Student: Which surface of the target, a bacterial ribonuclease H, does this antibody Fv cover?

Target: MDDSTITVYTDGACSGNPGPGGWGWAVAPDGEPHGSGGDDRTTNQRMELQAVLEALRALGVGSEAGHVEVVSDSTYVVNCFRDGWWKNWRRNGWKNSKKQPVANADIWEPLVDLVESGDVTFRWVKGHSGDPMNDRVDALAVAAVPAK

Starting design: VH: DVQLQESGPSLVKPSQTLSLTCSVTGDSIKDGYWSWIRKFPGNRLEYMGFVLSGSVKFYNPSLKSRISITRDTSKNQYYLDLNSVTTEDTATYYCANLARGYWGQGTLVTVSA VL: DIVLTQSPATLSVTPGNSVSLSCRASQSVGSELHWYQQKSHESPRLLIKYASELLSGIPSRFSGSGSGTDFTLSINSVETEDFGMYFCQQSIQLPYTFGGGTKLEIK

Predicted starting complex, target first:
């Protein structure tokens, strides 16, 4: 009876695009464990992806973890897995429809590998809509943005 | 109202395993993280670890080869096993959910030959 | 491990006066600093989470401030039920750690 779902919220923030950014994650409902980190020069999309990657690594996806649900307010993150974008990217050698390298492939590739090695699902949440856990990870991400 | 209650032996001999149970009423342990903390003589508190699910856990590195924290959601209980105890493991042991502010009353465990 | 240093070790106060208790972290904990009260033969009681968020049911005379490494618990107009031990705890980094405590006693 110990196969409970772990629900983790993730968020990214960036001051400028590109600019200094931060990422955060926290396990619902208690907001712990959690993690955060900053990057001196990055983008919003990169921080959204980094938050998910860091969370899944910390929770032991692909080794020790059972089912993990990722909750994100990023349609960029969620729709990749909901709509299967990564399947075309793998088939095409990680190229987009213009035959250029997929943006952020350096984060996408390890993330997709980790998701496939484990039991992971994704759910979208409307950002800034009063969800206490989404508010919490937004605060973690913002607090992690380096001062300039 | 939520209550956490520690139970187990109050006296354990060196080299044995200290085993404690936390019984939780008024809330479910199915979600959230559930911890063990101990208070040594002299008021020093040490965070021992938590269980979040059967596969997601944390153990303080100072204890990692000796500690196991497990749960049984059907009984709404979680457990501490501390192996190979010495007199330095004498402490009051608390179960707690730190995020929700729940603490048990604590149980003094003395390790003595 | 992050060391939390509380000062003073003992603080004597006459009821009605205000006090401030200090907690200093060996490295930044952001706002991940929490305050507990523990009276003799009782379990710890969470007063303040995330440096300044007062828990429901805790009297408004309690407040917390600070970020990074320096944190303060303030009690405005101390009442007799406030005497006891006070601990800070950080949750930014595992293992979580606790301060050594401040004993608040009647002057």
């Amino acid at each position: 009876m110990d196969d409970s779902t772990i629900t983790v919220y993730t968020d990214g923030a960036c001051s400028g695009n590109p600019g200094p950014g931060g990422w955060g994650w926290a396990v619902a409902p208690d907001g712990e464990p959690h993690g955060s980190g900053g990057d001196d020069r990055t983008t919003n999309q990169r921080m959204e992806l980094q938050a998910v990657l860091e969370a899944l690594r910390a929770l032991g996806v692909g080794s020790e973890a059972g089912h993990v649900e990722v909750v994100s307010d990023s349609t960029y993150v969620v729709n990749c897995f909901r709509d299967g974008w990564w399947k075309n990217w793998r088939r095409n050698g990680w190229k987009n429809s213009k035959k250029q390298p997929v943006a952020n492939a350096d984060i996408w590739e390890p993330l997709v590998d980790l998701v496939e090695s484990g039991d992971v699902t994704f759910r979208w949440v409307k950002g800034h809509s009063g969800d206490p856990m989404n508010d919490r990870v937004d605060a973690l991400a913002v607090a992690a943005v380096p001062a300039k | 109202d939520v209550q956490l209650q520690e139970s187990g032996p109050s006296l354990v001999k060196p080299s044995q395993t200290l085993s404690l149970t936390c019984s939780v009423t008024g809330d479910s342990i199915k979600d959230g993280y559930w911890s063990w903390i101990r208070k040594f003589p002299g008021n020093r508190l040490e965070y021992m670890g938590f269980v979040l699910s059967g596969s997601v856990k944390f153990y303080n590195p100072s204890l990692k080869s000796r500690i196991s924290i497990t749960r049984d959601t059907s009984k709404n209980q979680y457990y501490l096993d501390l192996n190979s105890v010495t007199t330095e493991d004498t402490a009051t042991y608390y179960c707690a959910n730190l995020a929700r502010g729940y603490w048990g009353q604590g149980t003094l465990v003395t390790v003595s030959a | 491990d992050i060391v939390l240093t509380q000062s003073p070790a003992t603080l004597s106060v006459t009821p009605g006066n205000s006090v401030s208790l200090s907690c200093r972290a060996s490295q930044s904990v952001g706002s991940e600093l929490h305050w507990y009260q523990q009276k003799s033969h009782e379990s710890p009681r969470l007063l303040i989470k995330y440096a300044s968020e007062l828990l429901s049911g805790i009297p408004s005379r309690f407040s917390g401030s600070g970020s990074g490494t320096d944190f303060t618990l303030s009690i405005n107009s101390v009442e007799t039920e406030d005497f006891g031990m006070y601990f800070c705890q950080q949750s930014i980094q595992l293992p979580y750690t606790f301060g050594g405590g401040t004993k608040l006693e009647i002057k």

Tutor: Mainly the strands bearing I6, V27 and E32 to H34, nearby loops, and helix residues L59 and R136. Numbering is sequential along each chain. Every structure and outcome here is a computer prediction, with nothing measured.

Student: What do heavy S55H and light S91Y do? S55, in CDR-H2, hydrogen-bonds to the backbone of target E64 and G66; S91 grazes target E32 and H34.

Tutor: Predicted binding is greatly reduced. Heavy H55 lies against target D2 and A65, losing those bonds. Light Y91 bonds to target E32 and H34, but light Y96 loses its bond to target E32. The new rings may displace useful contacts.

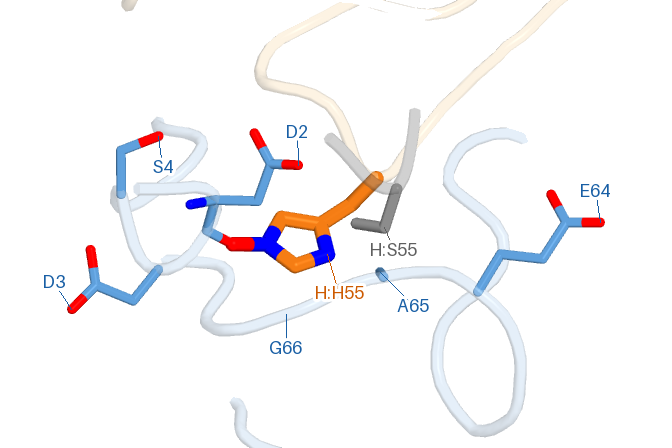
Heavy S55H near target D2 and E64 to G66, with the old side chain gray, the new orange and target residues blue. The close-ups each come from a single predicted structure, whose polar contacts are dashed; the text follows the consensus of the predictions, so the two can differ.

Student: And heavy G32N with light Y50H? The glycine skims target P29 and D30, the tyrosine target E32 and R136.

Tutor: Predicted binding is sharply reduced, and no reliable pose emerges. Perhaps the glycine's position has no room for a side chain.

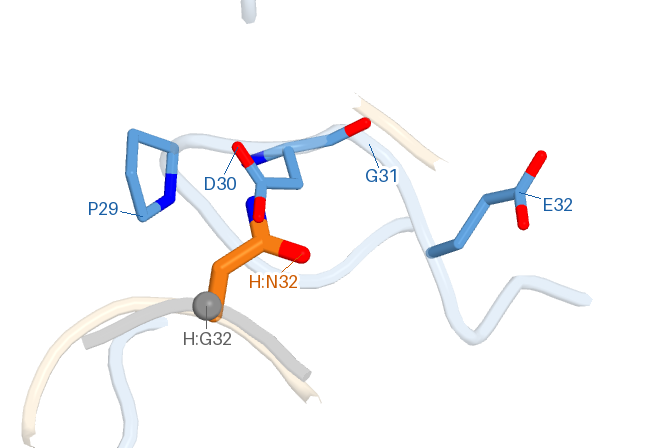
Heavy G32N, laid onto the baseline pose, near target P29 to E32.

Student: Heavy L52 rests on target I6 and V27, and light Y96 hydrogen-bonds to target E32. What about L52Y with Y96S?

Tutor: The pair greatly reduces predicted binding, leaving the placement uncertain. Tyrosine may crowd that hydrophobic patch, and serine is probably too short to reach the glutamate.

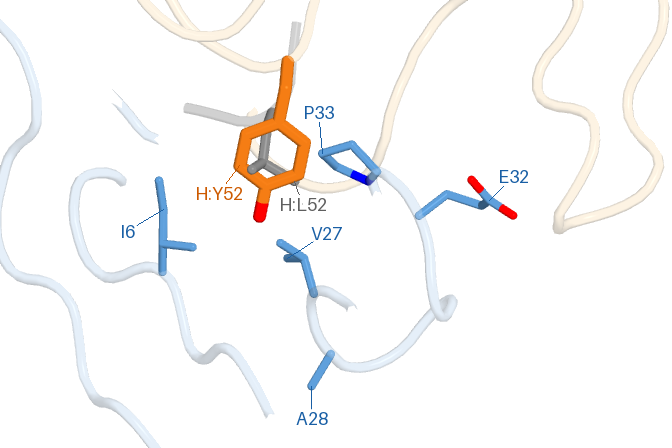
Heavy L52Y beside target I6, V27 and P33.

Student: Suppose heavy F50, against target P33, changes along with heavy S55, that backbone partner: F50R and S55A?

Tutor: Predicted binding is much reduced, with no trustworthy pose. Arginine may put a charge somewhere too enclosed, while alanine lacks serine's hydroxyl.

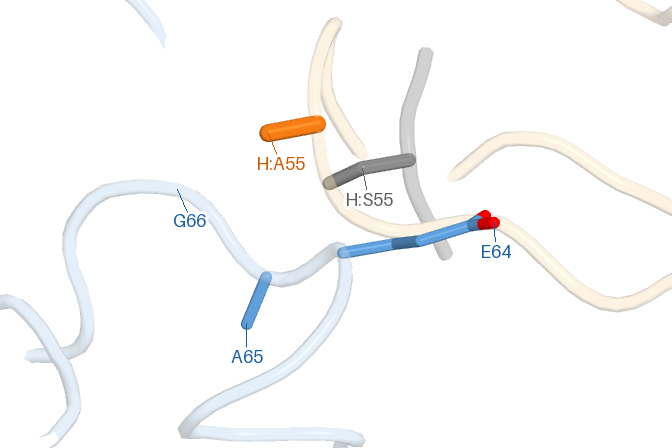
Heavy S55A beside target E64, A65 and G66.

Student: Heavy R100 in CDR-H3 forms a salt bridge with target D30. Light E32 forms one with target R136, though it sits near target E32. How do R100N and E32Q fare?

Tutor: They leave predicted binding far reduced and the complex unresolved. Removing both charge pairs plausibly outweighs any relief from repulsion.

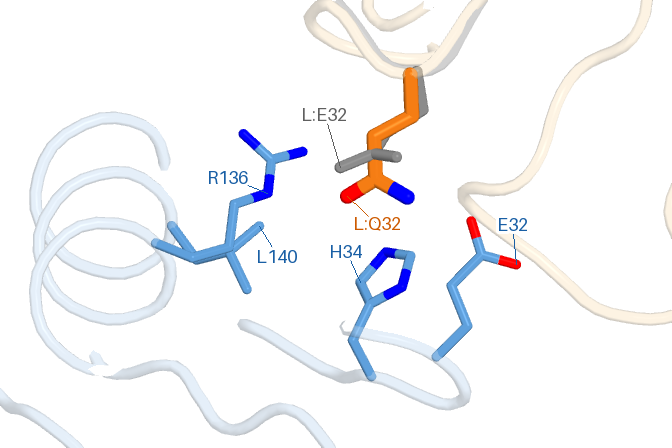
Light E32Q, laid onto the baseline pose, near target E32, H34 and R136.

Student: What about heavy Y33I and L52N? Y33, in CDR-H1, lies against target D30 and E32, and L52 against target I6 and V27.

Tutor: Predicted binding is heavily reduced, without a dependable pose. Polar asparagine probably suits the hydrophobic patch poorly, though isoleucine could contribute.

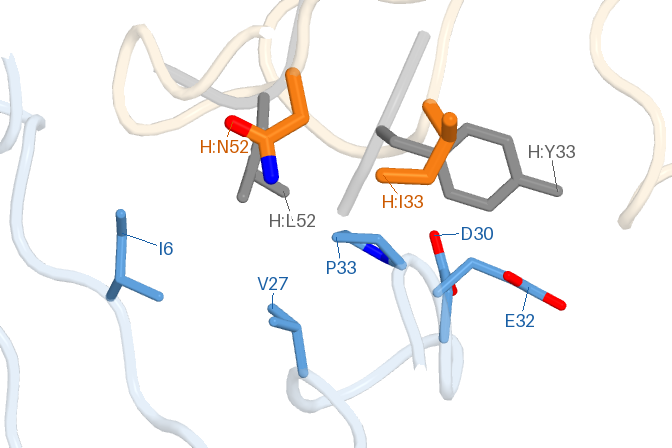
Heavy L52N and Y33I near target I6, V27, D30 and E32.

Student: And heavy S53I with S55G? S53 brushes target D2 and I6, while S55 holds the target's E64 loop.

Tutor: Here predicted binding is reduced. Heavy I53 meets target S4, but G55 only grazes target E64, and heavy L52 loses target I6. The lost bonds and packing seem to outweigh the gain.

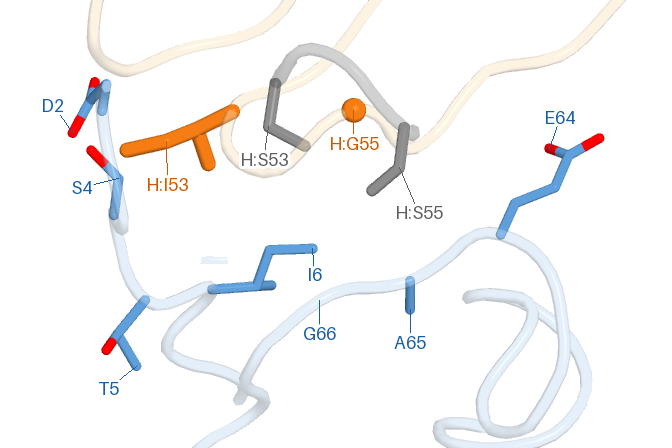
Heavy S53I and S55G near target S4, I6 and E64.

Student: Heavy Y33 touches target D30 and E32, and heavy N97 just reaches D30. What follows from Y33K and N97L?

Tutor: Greatly reduced predicted binding, and no convincing pose. Lysine looks apt beside two acids, but charge matching evidently isn't enough, or leucine disturbs CDR-H3.

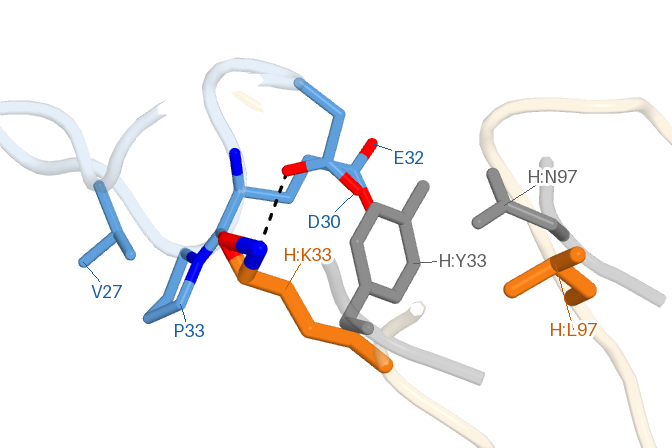
Heavy Y33K and N97L near target D30, E32 and P33.

Student: How about heavy N97P with light Y50W? The old residues only skim the target, N97 at D30 and Y50 at E32 and R136.

Tutor: This step reduces predicted binding. Heavy P97 makes no lasting contact and light W50 grazes target E32 and H34, although light E32 gains contact with H34. Proline may distort the loop; the contacts explain little.

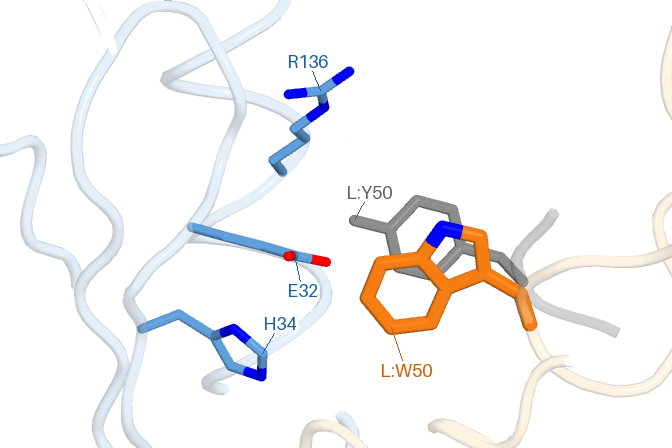
Light Y50W near target E32, H34 and R136.

Student: And heavy K30R with Y33E? K30 brushes target S4, and Y33 leans on target D30 and E32.

Tutor: Predicted binding is improved, and this becomes the baseline. Heavy R30 skims target M1, D2 and S4. Heavy E33 touches target E32 despite their like charges, and light E32 loses its bridge to target R136. These contacts don't explain the gain.

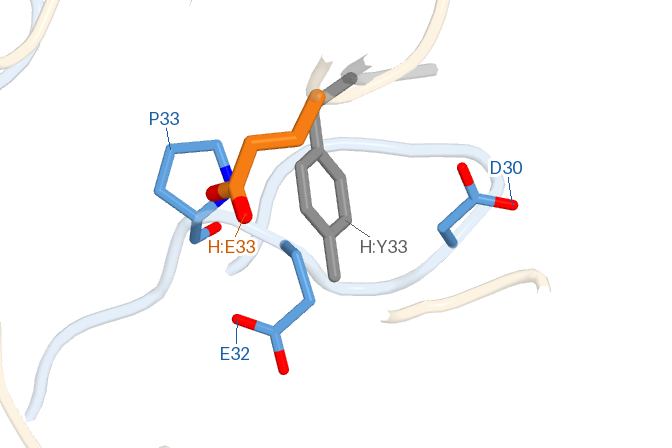
Heavy Y33E beside target D30, E32 and P33.

Student: In this baseline, heavy D31 rests on target P29, and heavy S53 grazes target S4 to I6. What do D31T and S53W do?

Tutor: They reduce predicted binding. Heavy T31 meets target M1 instead. Heavy W53 touches target D3, T5, I6 and V27 and bonds to T5's backbone, but heavy L52 loses V27. Tryptophan may be competing with its neighbor.

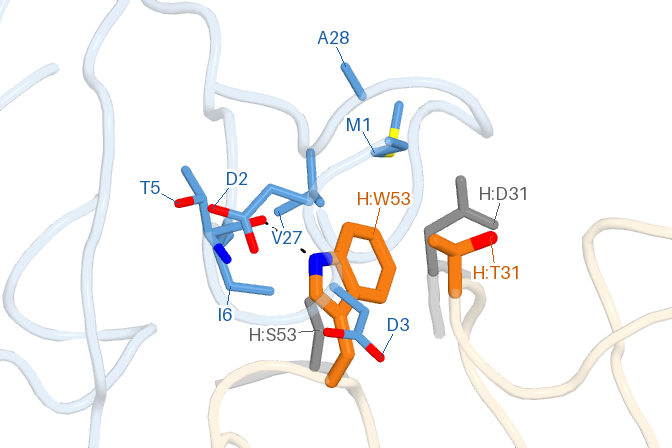
Heavy S53W and D31T near target M1, T5, I6 and V27.

Student: What about heavy E33M and S55N? E33 presses against target E32, and S55 now simply rests on target E64.

Tutor: With these, predicted binding is improved, so both join the baseline. Heavy M33 covers target E32 and P33, heavy N55 hydrogen-bonds to target E64's backbone, and light E32 regains its bridge to target R136. Removing a repulsion and restoring a backbone bond could each help.

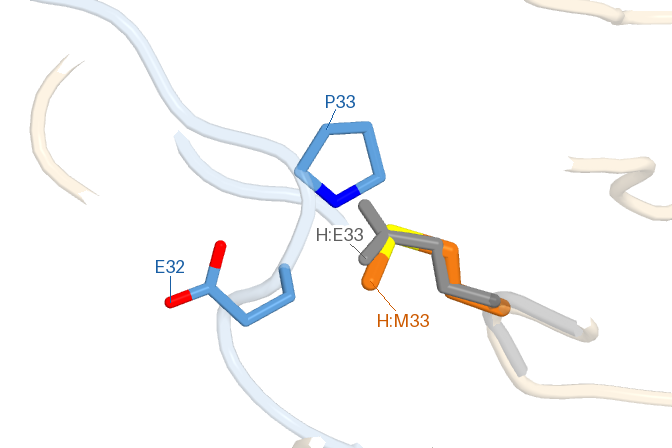
Heavy E33M beside target E32 and P33.

Student: And heavy F50G with F58Y? F50 touches target P33, while F58 has no stable target contact.

Tutor: Predicted binding is improved, and both swaps carry forward. Neither new residue holds the target steadily. Light E32 trades its bridge to target R136 for contact with H34. Removing the ring might let neighbors settle closer, but that is conjecture.

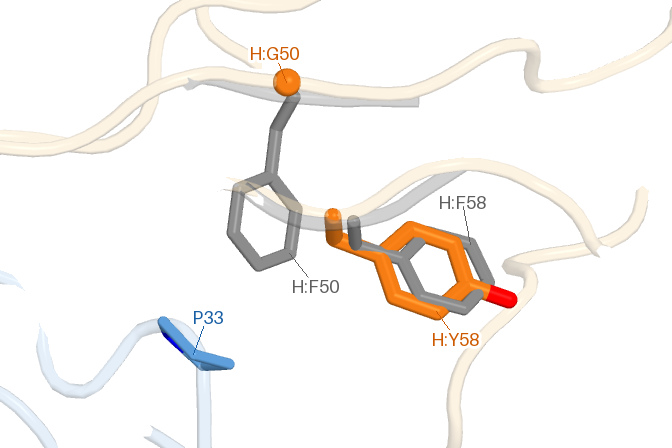
Heavy F50G and F58Y, with target P33.

Student: Heavy G32 skims target P29 and D30, and heavy S53 now bonds to target T5's backbone. How do G32E and S53G fare?

Tutor: Predicted binding is steeply reduced, with no credible pose. Glutamate may crowd or repel target D30, and glycine gives up serine's hydroxyl.

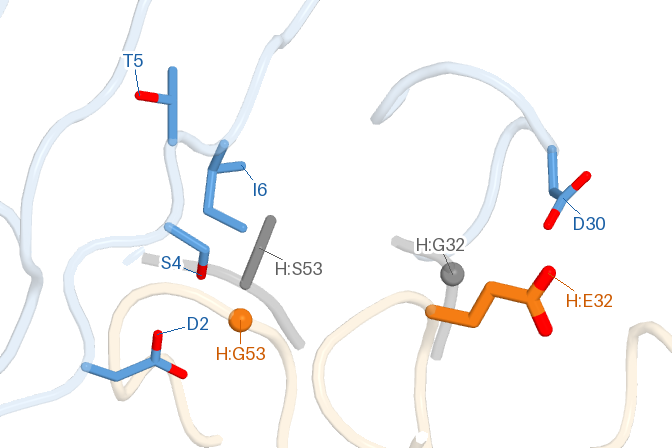
Heavy S53G and G32E near target T5, I6 and D30.

Student: Which design is best overall?

Tutor: The one with heavy K30R, Y33M, F50G, S55N and F58Y and the original light chain. Its modelled interface is confident, and its predicted binding is greatly improved over the start.

Best design: VH: DVQLQESGPSLVKPSQTLSLTCSVTGDSIRDGMWSWIRKFPGNRLEYMGGVLSGNVKYYNPSLKSRISITRDTSKNQYYLDLNSVTTEDTATYYCANLARGYWGQGTLVTVSA VL: DIVLTQSPATLSVTPGNSVSLSCRASQSVGSELHWYQQKSHESPRLLIKYASELLSGIPSRFSGSGSGTDFTLSINSVETEDFGMYFCQQSIQLPYTFGGGTKLEIK

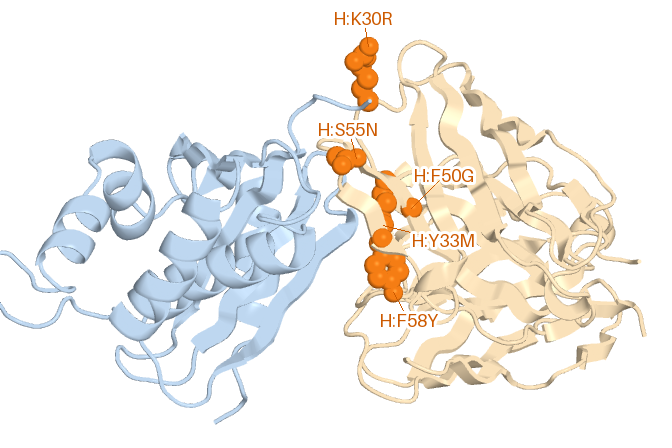
The final complex, target pale blue and binder pale orange, with side chains changed from the start as orange spheres.

Student: So what does this target want?

Tutor: The predictions favor aliphatic side chains at heavy 52 and 56 over target I6, L59 and P33, and methionine at heavy 33 against target E32 and P33. Small polar residues, heavy S53 and N55, bond to the backbone of target T5 and E64. Heavy R100 pairs with target D30, while light Y96, E32 and Y50 hydrogen-bond to target E32, H34 and R136, respectively.

They lean against side chains at heavy 32, arginine at heavy 50, aromatic or polar replacements for heavy L52, bulk at heavy 53, and stripping away those polar partners. Since every step pairs two swaps, each single-position preference remains an inference.